# Designing a minibinder against an enoyl-CoA hydratase

The target was an enoyl-CoA hydratase from Advenella kashmirensis, possibly just one domain of the protein. Enzymes of this family typically add water across a double bond during fatty acid breakdown.

Target sequence: MLLHCDFVIAGTGTQFRIPFVPLGLCPEGASSLLLARYVGIRKANEWLYRGTPFTAEEAQQAGLINRVVVAGQAESAAQELAREMAGQSRLALTSTKALLQRAAAQDVAATLDAERERFAQCLVSPEAKTAFSRFLAK

The site combined an exposed strand, target residues D6 to A10, with nearby loops and helices. It offered greasy side chains such as F132, F135 and L136, and charged ones such as E75, K97 and R116.

The 91-residue starting binder: MIESLRRAFRNTRSSRIMRRVLRDYEFQYAQLLAFVRDQGAEDPEEAADLLLKALQGADDVRAIQVSDHIHAFVFRDKDGNEAVAVHIPDD

Computed backbone of the complex, before any changes:
């Protein structure tokens, strides 16, 4: 979901994880396309295949998020940024976003379709069933 | 989580990409629900929601309407850590 937004701000202490592969699954939400576009293919491979947690600072340094702020201040910082955007021309903002997304929009839709098909295949696998059963038994 | 996702996205349905993303979350939830029912979960909705939280890396999401077209989405985990996203509509 965050990968489809225009700005992301996180508080210190926030951790991210993309745990699909360790759970016997594949990515979803077009993260198989968008993550590499934000952070480069090598970091995307590390975070997708290994599924290990990473910090807000690591996310910022890799280009996944815009800013890290003091814990508890992420909401107020994001609201201030959003108010700044609300003060801009709506046509200019939506036109700029359309241009930025022009090359990617078809790829995102196709990726969501491909992910859904493979996710369904993974979900019925013995490996995913074992991982989910173990997760839920706790 | 699925209910908080549904609630958060109701004001963003004008965006084609965001509507597609929400639809894919609903489909994933339905798949997880069917899976946990097949595994004999005592509370299938709770089990499916726990799996969804694990896959999304968040326990709750809410929307803040900043203007008639700009939203912020607050993602929180169980410890109160947060990431906040700002969405500009596509159209």
């Amino acid at each position: 979901m965050l990968l489809h937004c225009d700005f992301v701000i996180a508080g210190t202490g926030t951790q991210f994880r993309i745990p699909f592969v360790p759970l016997g699954l594949c990515p979803e939400g077009a993260s198989s396309l968008l993550l590499a576009r934000y952070v480069g293919i090598r970091k995307a491979n590390e975070w997708l295949y290994r599924g290990t947690p990473f910090t807000a600072e690591e996310a910022q340094q890799a280009g996944l998020i815009n800013r890290v702020v003091v814990a508890g201040q992420a909401e107020s910082a994001a609201q201030e940024l959003a108010r700044e955007m609300a003060g801009q021309s709506r046509l200019a903002l939506t036109s700029t976003k359309a241009l930025l997304q022009r090359a990617a929009a078809q790829d995102v839709a196709a990726t969501l379709d491909a992910e859904r098909e493979r996710f369904a295949q993974c979900l019925v696998s013995p490996e995913a069933k074992t991982a989910f059963s173990r997760f839920l038994a706790k | 989580m699925i209910e908080s996702l549904r609630r958060a996205f109701r004001n963003t349905r004008s965006s084609r990409i965001m509507r597609r993303v929400l639809r894919d979350y609903e489909f994933q939830y339905a798949q997880l629900l069917a899976f946990v029912r097949d595994q004999g979960a005592e509370d299938p909705e709770e089990a499916a929601d726990l799996l969804l939280k694990a896959l999304q890396g968040a326990d709750d999401v809410r929307a803040i309407q900043v203007s008639d077209h700009i939203h912020a989405f607050v993602f929180r985990d169980k410890d109160g850590n947060e990431a906040v996203a700002v969405h500009i509509p596509d159209d």

The binder's third strand paired with the target's strand, while its second and third helices lay against the target's helices and loops. Each step made two replacements in the running best. All structures and binding effects here were computed, and none was tested experimentally.

## The helical face and the ends of the paired strand

Step 1 combined F9W and N81A. The binder's F9 had rested on the target's M1, and N81 on the target's G13 and T14. The pair was predicted to be harmless but no improvement, and was not kept. W9 still met M1 and A81 still met T14, so little had changed.

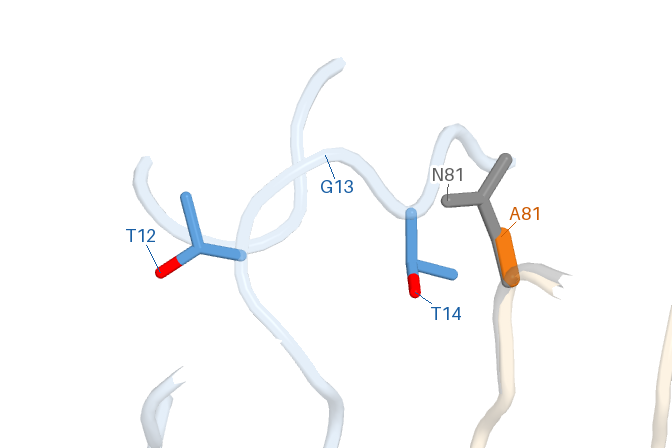
N81A beside the target's T12, G13 and T14, with the old side chain in gray, the new one in orange and target residues in blue. Only one of the repeated predictions is pictured each time, with dashes for its possible hydrogen bonds; some don't hold up in repeat predictions, and the text doesn't count them.

Step 2 tried R20K and D90F. The binder's R20 had touched the target's L112 and formed a salt bridge with D113, close to the like charge of R116. Its D90 had paired with the target's K97. Predicted affinity held steady, and the starting design stayed. K20 preserved its bridge, while F90 lay against the target's T94, K97, A98 and Q101, perhaps making up in packing for the lost charge pair.

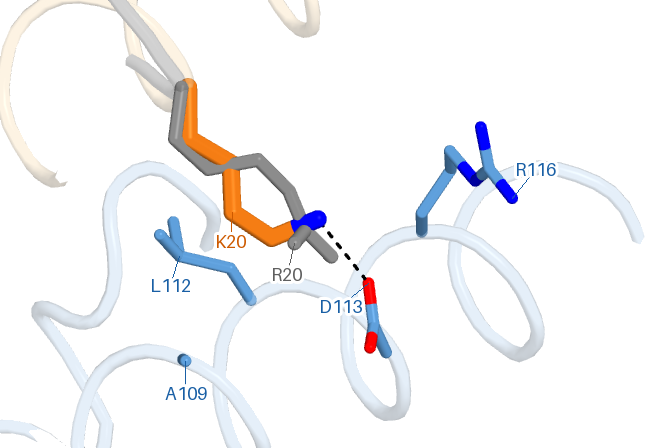
R20K with the target's A109, L112, D113 and R116.

In step 3, Q56E replaced a hydrogen-bond partner of the target's E28, and D90Q again replaced the partner of the target's K97. This was expected neither to help nor to hurt, and was set aside. E56 had no stable contact, as might be expected of one acid near another, but the binder's Q28 took up a hydrogen bond to E28. Q90 leaned on the target's K97 and Q101.

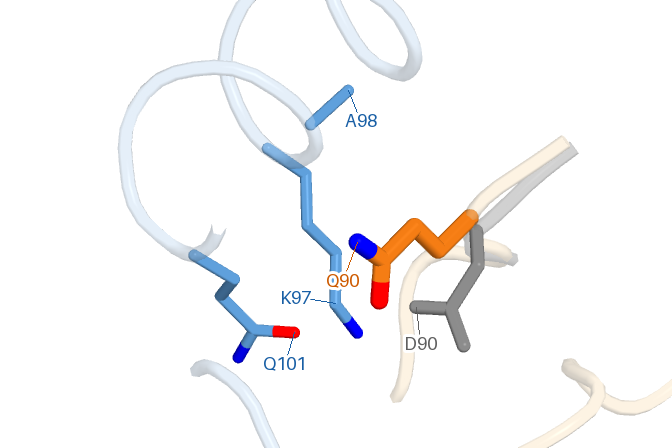
D90Q with the target's K97, A98 and Q101.

Step 4 brought I17P and D24E to the second helix, where I17 had touched the target's V108 and D24 had formed a salt bridge with its R116. Both were predicted to be tolerated together, without a gain, so neither was retained. P17 lost contact with the target, whereas the longer E24 kept the bridge and reached the target's L112.

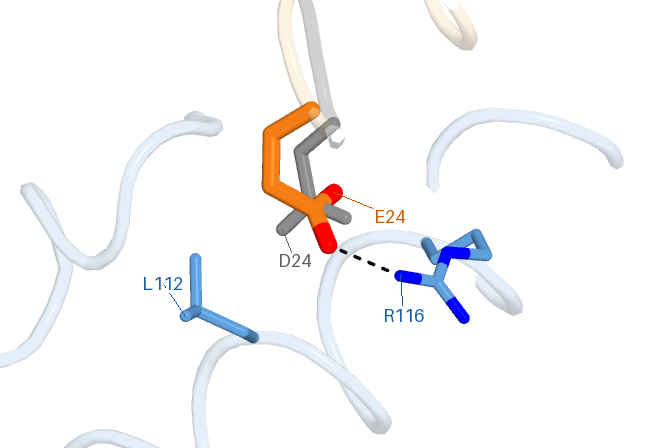
D24E with the target's L112 and R116.

## The binder's sheet

Step 5 paired V84L with I88E. The binder's V84 had made backbone hydrogen bonds with the target's I9 and packed against A74, E75 and A78. I88 had nestled among the target's D6, M85, L93 and K97. The pair was predicted to be damaging and was dropped. L84 kept valine's contacts, while E88 kept only its backbone bonds to D6 and K97. A carboxylate probably suited that partly greasy spot beside an aspartate poorly, though leucine's weaker preference for strands could also have mattered.

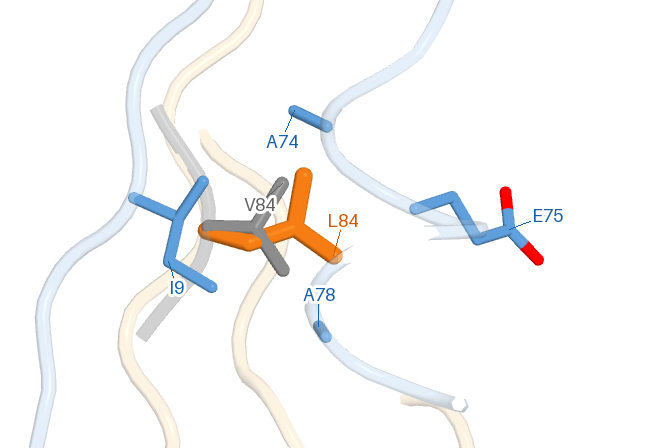
V84L with the target's I9, A74, E75 and A78.

Step 6 introduced R62W and F73R. The binder's R62 had formed a salt bridge with the target's E75, and F73 had touched the target's M1. Predicted affinity decreased, and the variant was discarded. Neither new side chain found a lasting partner, and the binder's R76 also lost its bridge to E75. Leaving that acid without its positive partners was a plausible cost, but the two replacements were not separated.

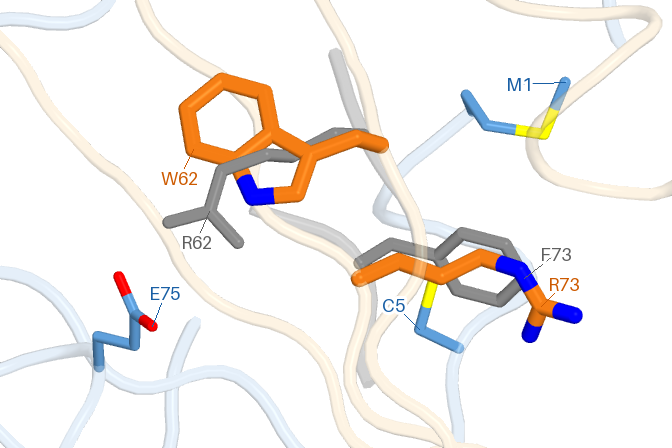
F73R and R62W with the target's M1, C5 and E75.

## Along the helices and the strand pairing

Step 7 made D24N, at the salt bridge with the target's R116, and Q39I, at a residue that only grazed the target's S133. The result was expected to be a stronger binder and became the running best. N24 hydrogen-bonded to R116 and packed against the target's L112, while I39 remained peripheral. A neutral amide may have sat more comfortably by the leucine, but these contacts did not clearly explain the gain or assign it to either replacement.

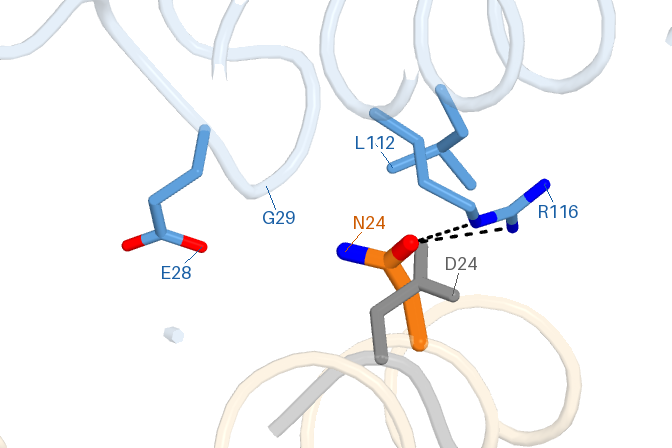
D24N with the target's E28, G29, L112 and R116.

Step 8 tested A58L, at a loop position with no regular target contact, and V86I. The binder's V86 had bonded through its backbone to the target's D6 and F7 and packed against F7, A78 and A82. Predicted affinity was essentially unchanged, and the running best stood. I86 kept all of this and reached the target's L81, suggesting room for another methyl group. L58 found no partner.

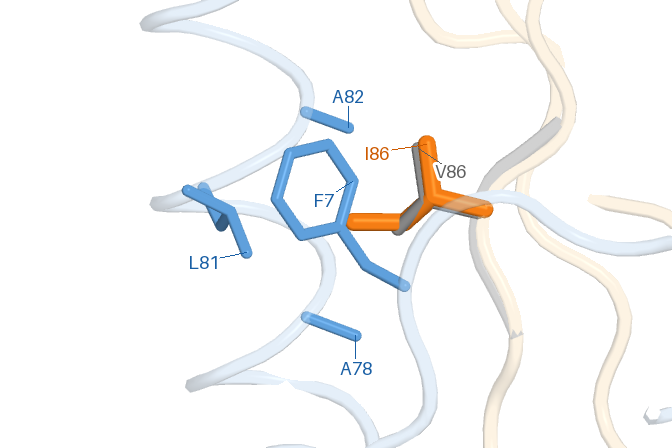
V86I with the target's F7, A78, L81 and A82.

Step 9 combined Q28M and A54Y. The binder's Q28 had lain against the target's E28 and F119, and A54 had touched only the target's F135. Predicted affinity increased, and both replacements were carried forward. M28 had the same neighbors as before, with a greasier side chain. Y54 spanned the target's P19, L23 and F135 and hydrogen-bonded to its R17. The ring probably covered hydrophobic surface that alanine could not reach, although methionine may have contributed too.

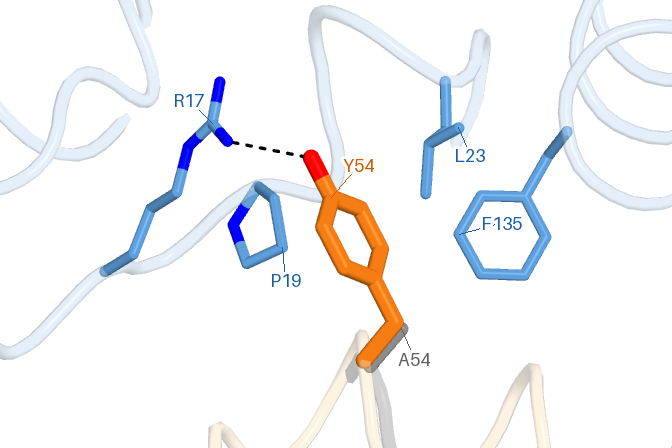
A54Y with the target's R17, P19, L23 and F135.

## Polar and greasy contacts across the site

Step 10 tried F27D and I88H. The binder's F27 had lain on the target's R116, and I88 against its D6, M85 and L93. The change was predicted to be harmless, with no advantage, and was not adopted. D27 traded packing for a salt bridge with R116. H88 preserved the backbone bonds and the packing, which glutamate had not managed.

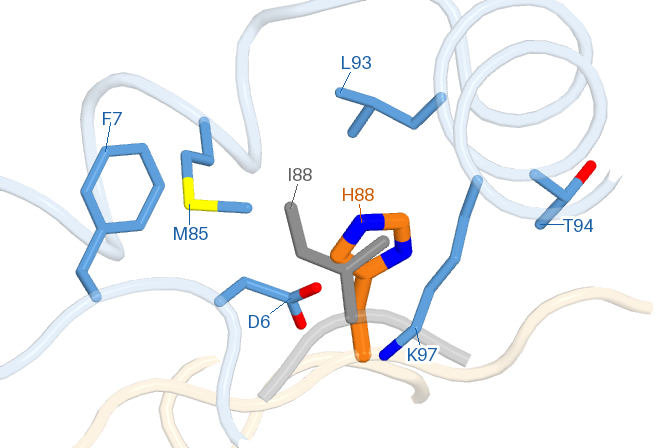
I88H with the target's D6, F7, M85, L93, T94 and K97.

In step 11 came L32M and E82H. The binder's L32 had touched the target's F132, while E82 had made backbone bonds to the target's G11 and T14, near the like charge of E75. Binding was expected to stay about level, so the running best remained. M32 shifted to the target's F119. H82 kept the backbone bonds and removed the like-charge pairing, which apparently had cost little.

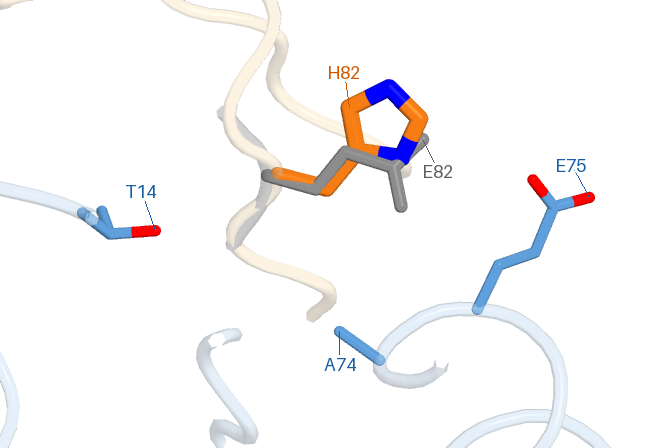
E82H with the target's T14, A74 and E75.

Step 12 made N24S and Q56D. By then the binder's N24 was resting on the target's L112 alone, and Q56 still hydrogen-bonded to the target's E28. The pair was predicted to be tolerated, but offered no reason to keep it. S24 scarcely reached L112 and D56 made no stable contact, suggesting that neither interaction was essential.

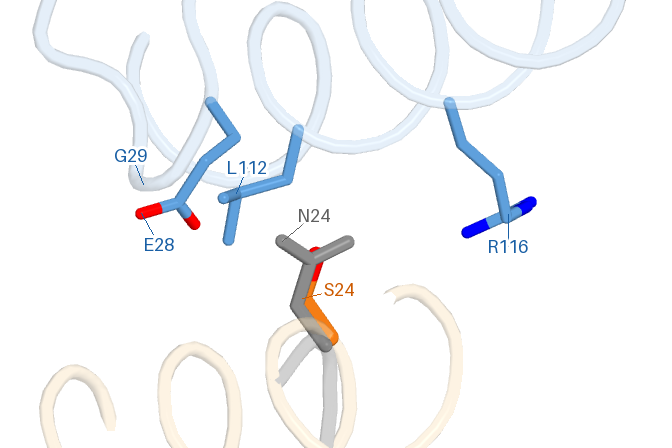
N24S with the target's E28, G29, L112 and R116.

Step 13 joined F27R, at the ring lying on the target's R116, with Y54F, at the ring contacting its R17, P19, L23 and F135. Predicted affinity stayed much the same, and neither was kept. R27 packed against R116 despite their matching charges. F54 lost the hydrogen bond to R17 but retained the packing, so the ring seemed to matter more than the hydroxyl.

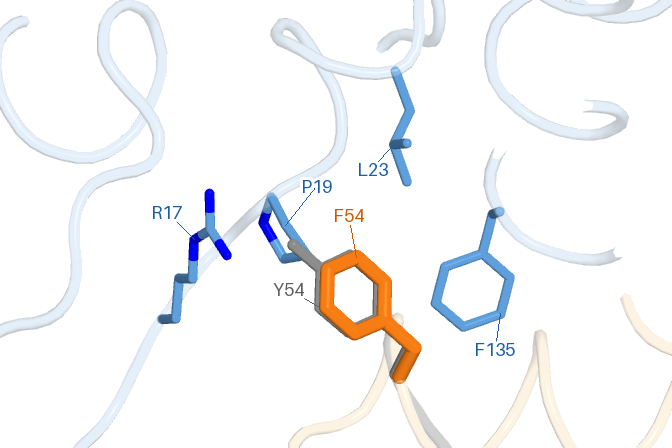
Y54F with the target's R17, P19, L23 and F135.

## The loops and the outer helical contacts

Step 14 tested I70L and I88L. The binder's I70 had touched the target's A82 and A86, and I88 its D6, M85 and L93. These swaps were predicted to be neutral and were left behind. L70 settled on the target's M85 and A86, and L88 on its D6, F7 and M85. Both spots seemed to accept a differently branched hydrophobic side chain.

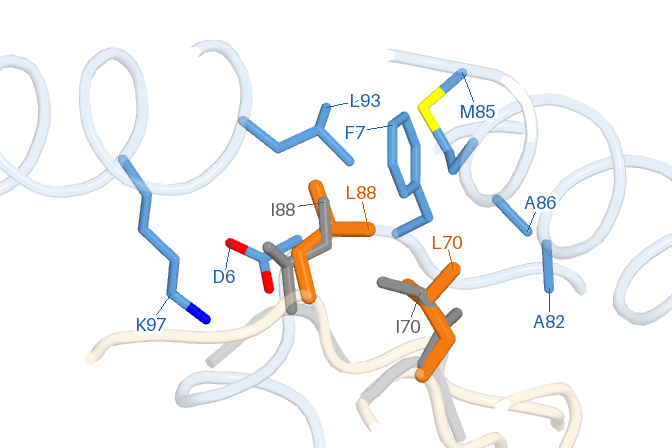
I88L and I70L with the target's D6, F7, A82, M85, A86, L93 and K97.

Step 15 introduced I17K and H87I. The binder's I17 now lay against the target's Q101 and A105, while H87 only brushed its H4, C5, D6 and K97. This combination was expected to hurt and was rejected. K17 moved to the target's H4, I87 packed against C5, and the salt bridge from the binder's D68 to the target's R90 disappeared. Proline had also given up packing at position 17 without a predicted penalty, so the cause remained unclear.

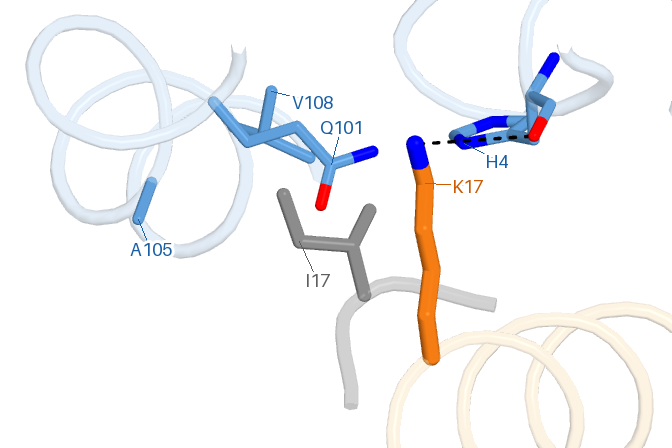
I17K with the target's H4, Q101, A105 and V108.

Step 16 paired A47D with I70L. The binder's A47 had touched the target's L136, and I70 its A82 and A86. The variant was expected to be a weaker binder and was not kept. D47 still lay against L136, and L70 again met the target's M85 and A86. Since I70L had been tolerated alongside I88L, the likelier cause was placing a charge against a leucine.

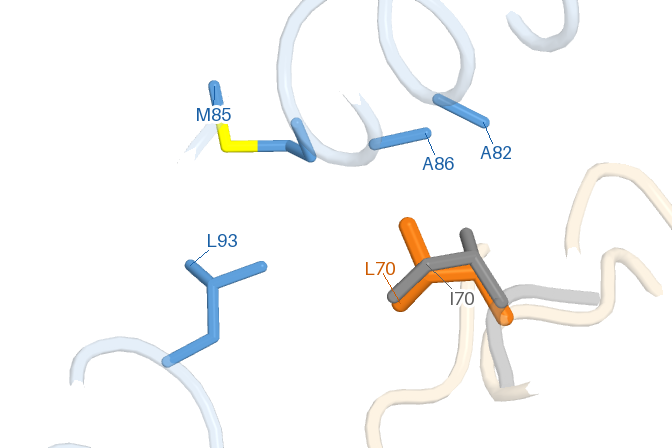
I70L with the target's A82, M85, A86 and L93.

Step 17 combined L50Y with E82H. The binder's L50 had hardly reached the target's F135, and E82 had backbone bonds to its G11 and T14. No real change in affinity was predicted, and the running best stayed. Y50 packed against the target's F135 and L136, and H82 again preserved the backbone bonds. Extra contact alone did not appear to be enough.

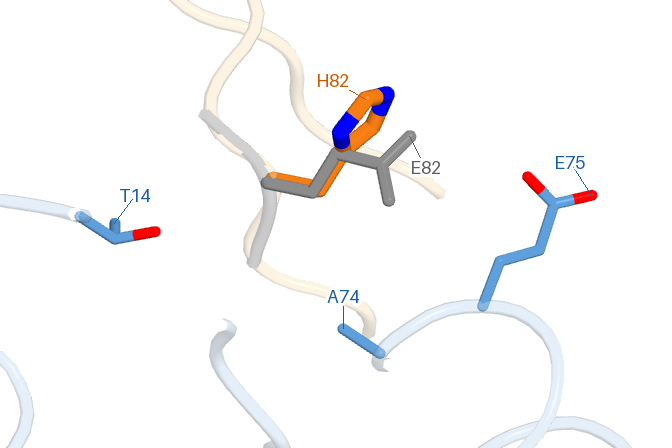
E82H with the target's T14, A74 and E75.

## The whole interface

The best design came from step 9 and carried D24N, Q28M, Q39I and A54Y. It was predicted to bind more strongly than the start, with a confidently modeled interface.

Its sequence: MIESLRRAFRNTRSSRIMRRVLRNYEFMYAQLLAFVRDIGAEDPEEAADLLLKYLQGADDVRAIQVSDHIHAFVFRDKDGNEAVAVHIPDD

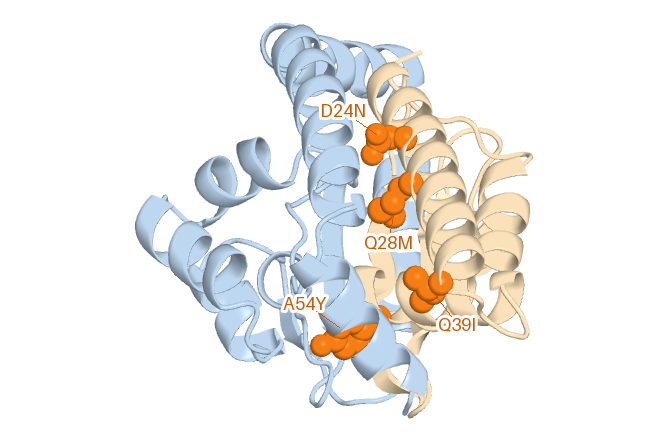
The final complex, with the target in pale blue, the binder in pale orange and the side chains that differ from the start as orange spheres.

The predictions favored a binder that paired with the target's strand through the backbone of positions 82, 84 and 86, with valine at 84 and valine or isoleucine at 86. At binder position 88, isoleucine, leucine and histidine all maintained packing against the target's M85.

On the helical side, they favored an aromatic ring at binder position 54 over the target's P19, L23 and F135, together with methionine at 28 beside the target's F119. The binder's F35, A47, L51 and L55 completed the hydrophobic face. Asparagine at 24 and isoleucine at 39 were favored as a pair, while positions 27, 56, 82 and 90 accepted varied chemistry.

The predictions argued against acids at binder positions 47 and 88, against giving up R62 opposite the target's E75 together with F73, and against I17K with H87I. Each of those warnings rested on a double replacement.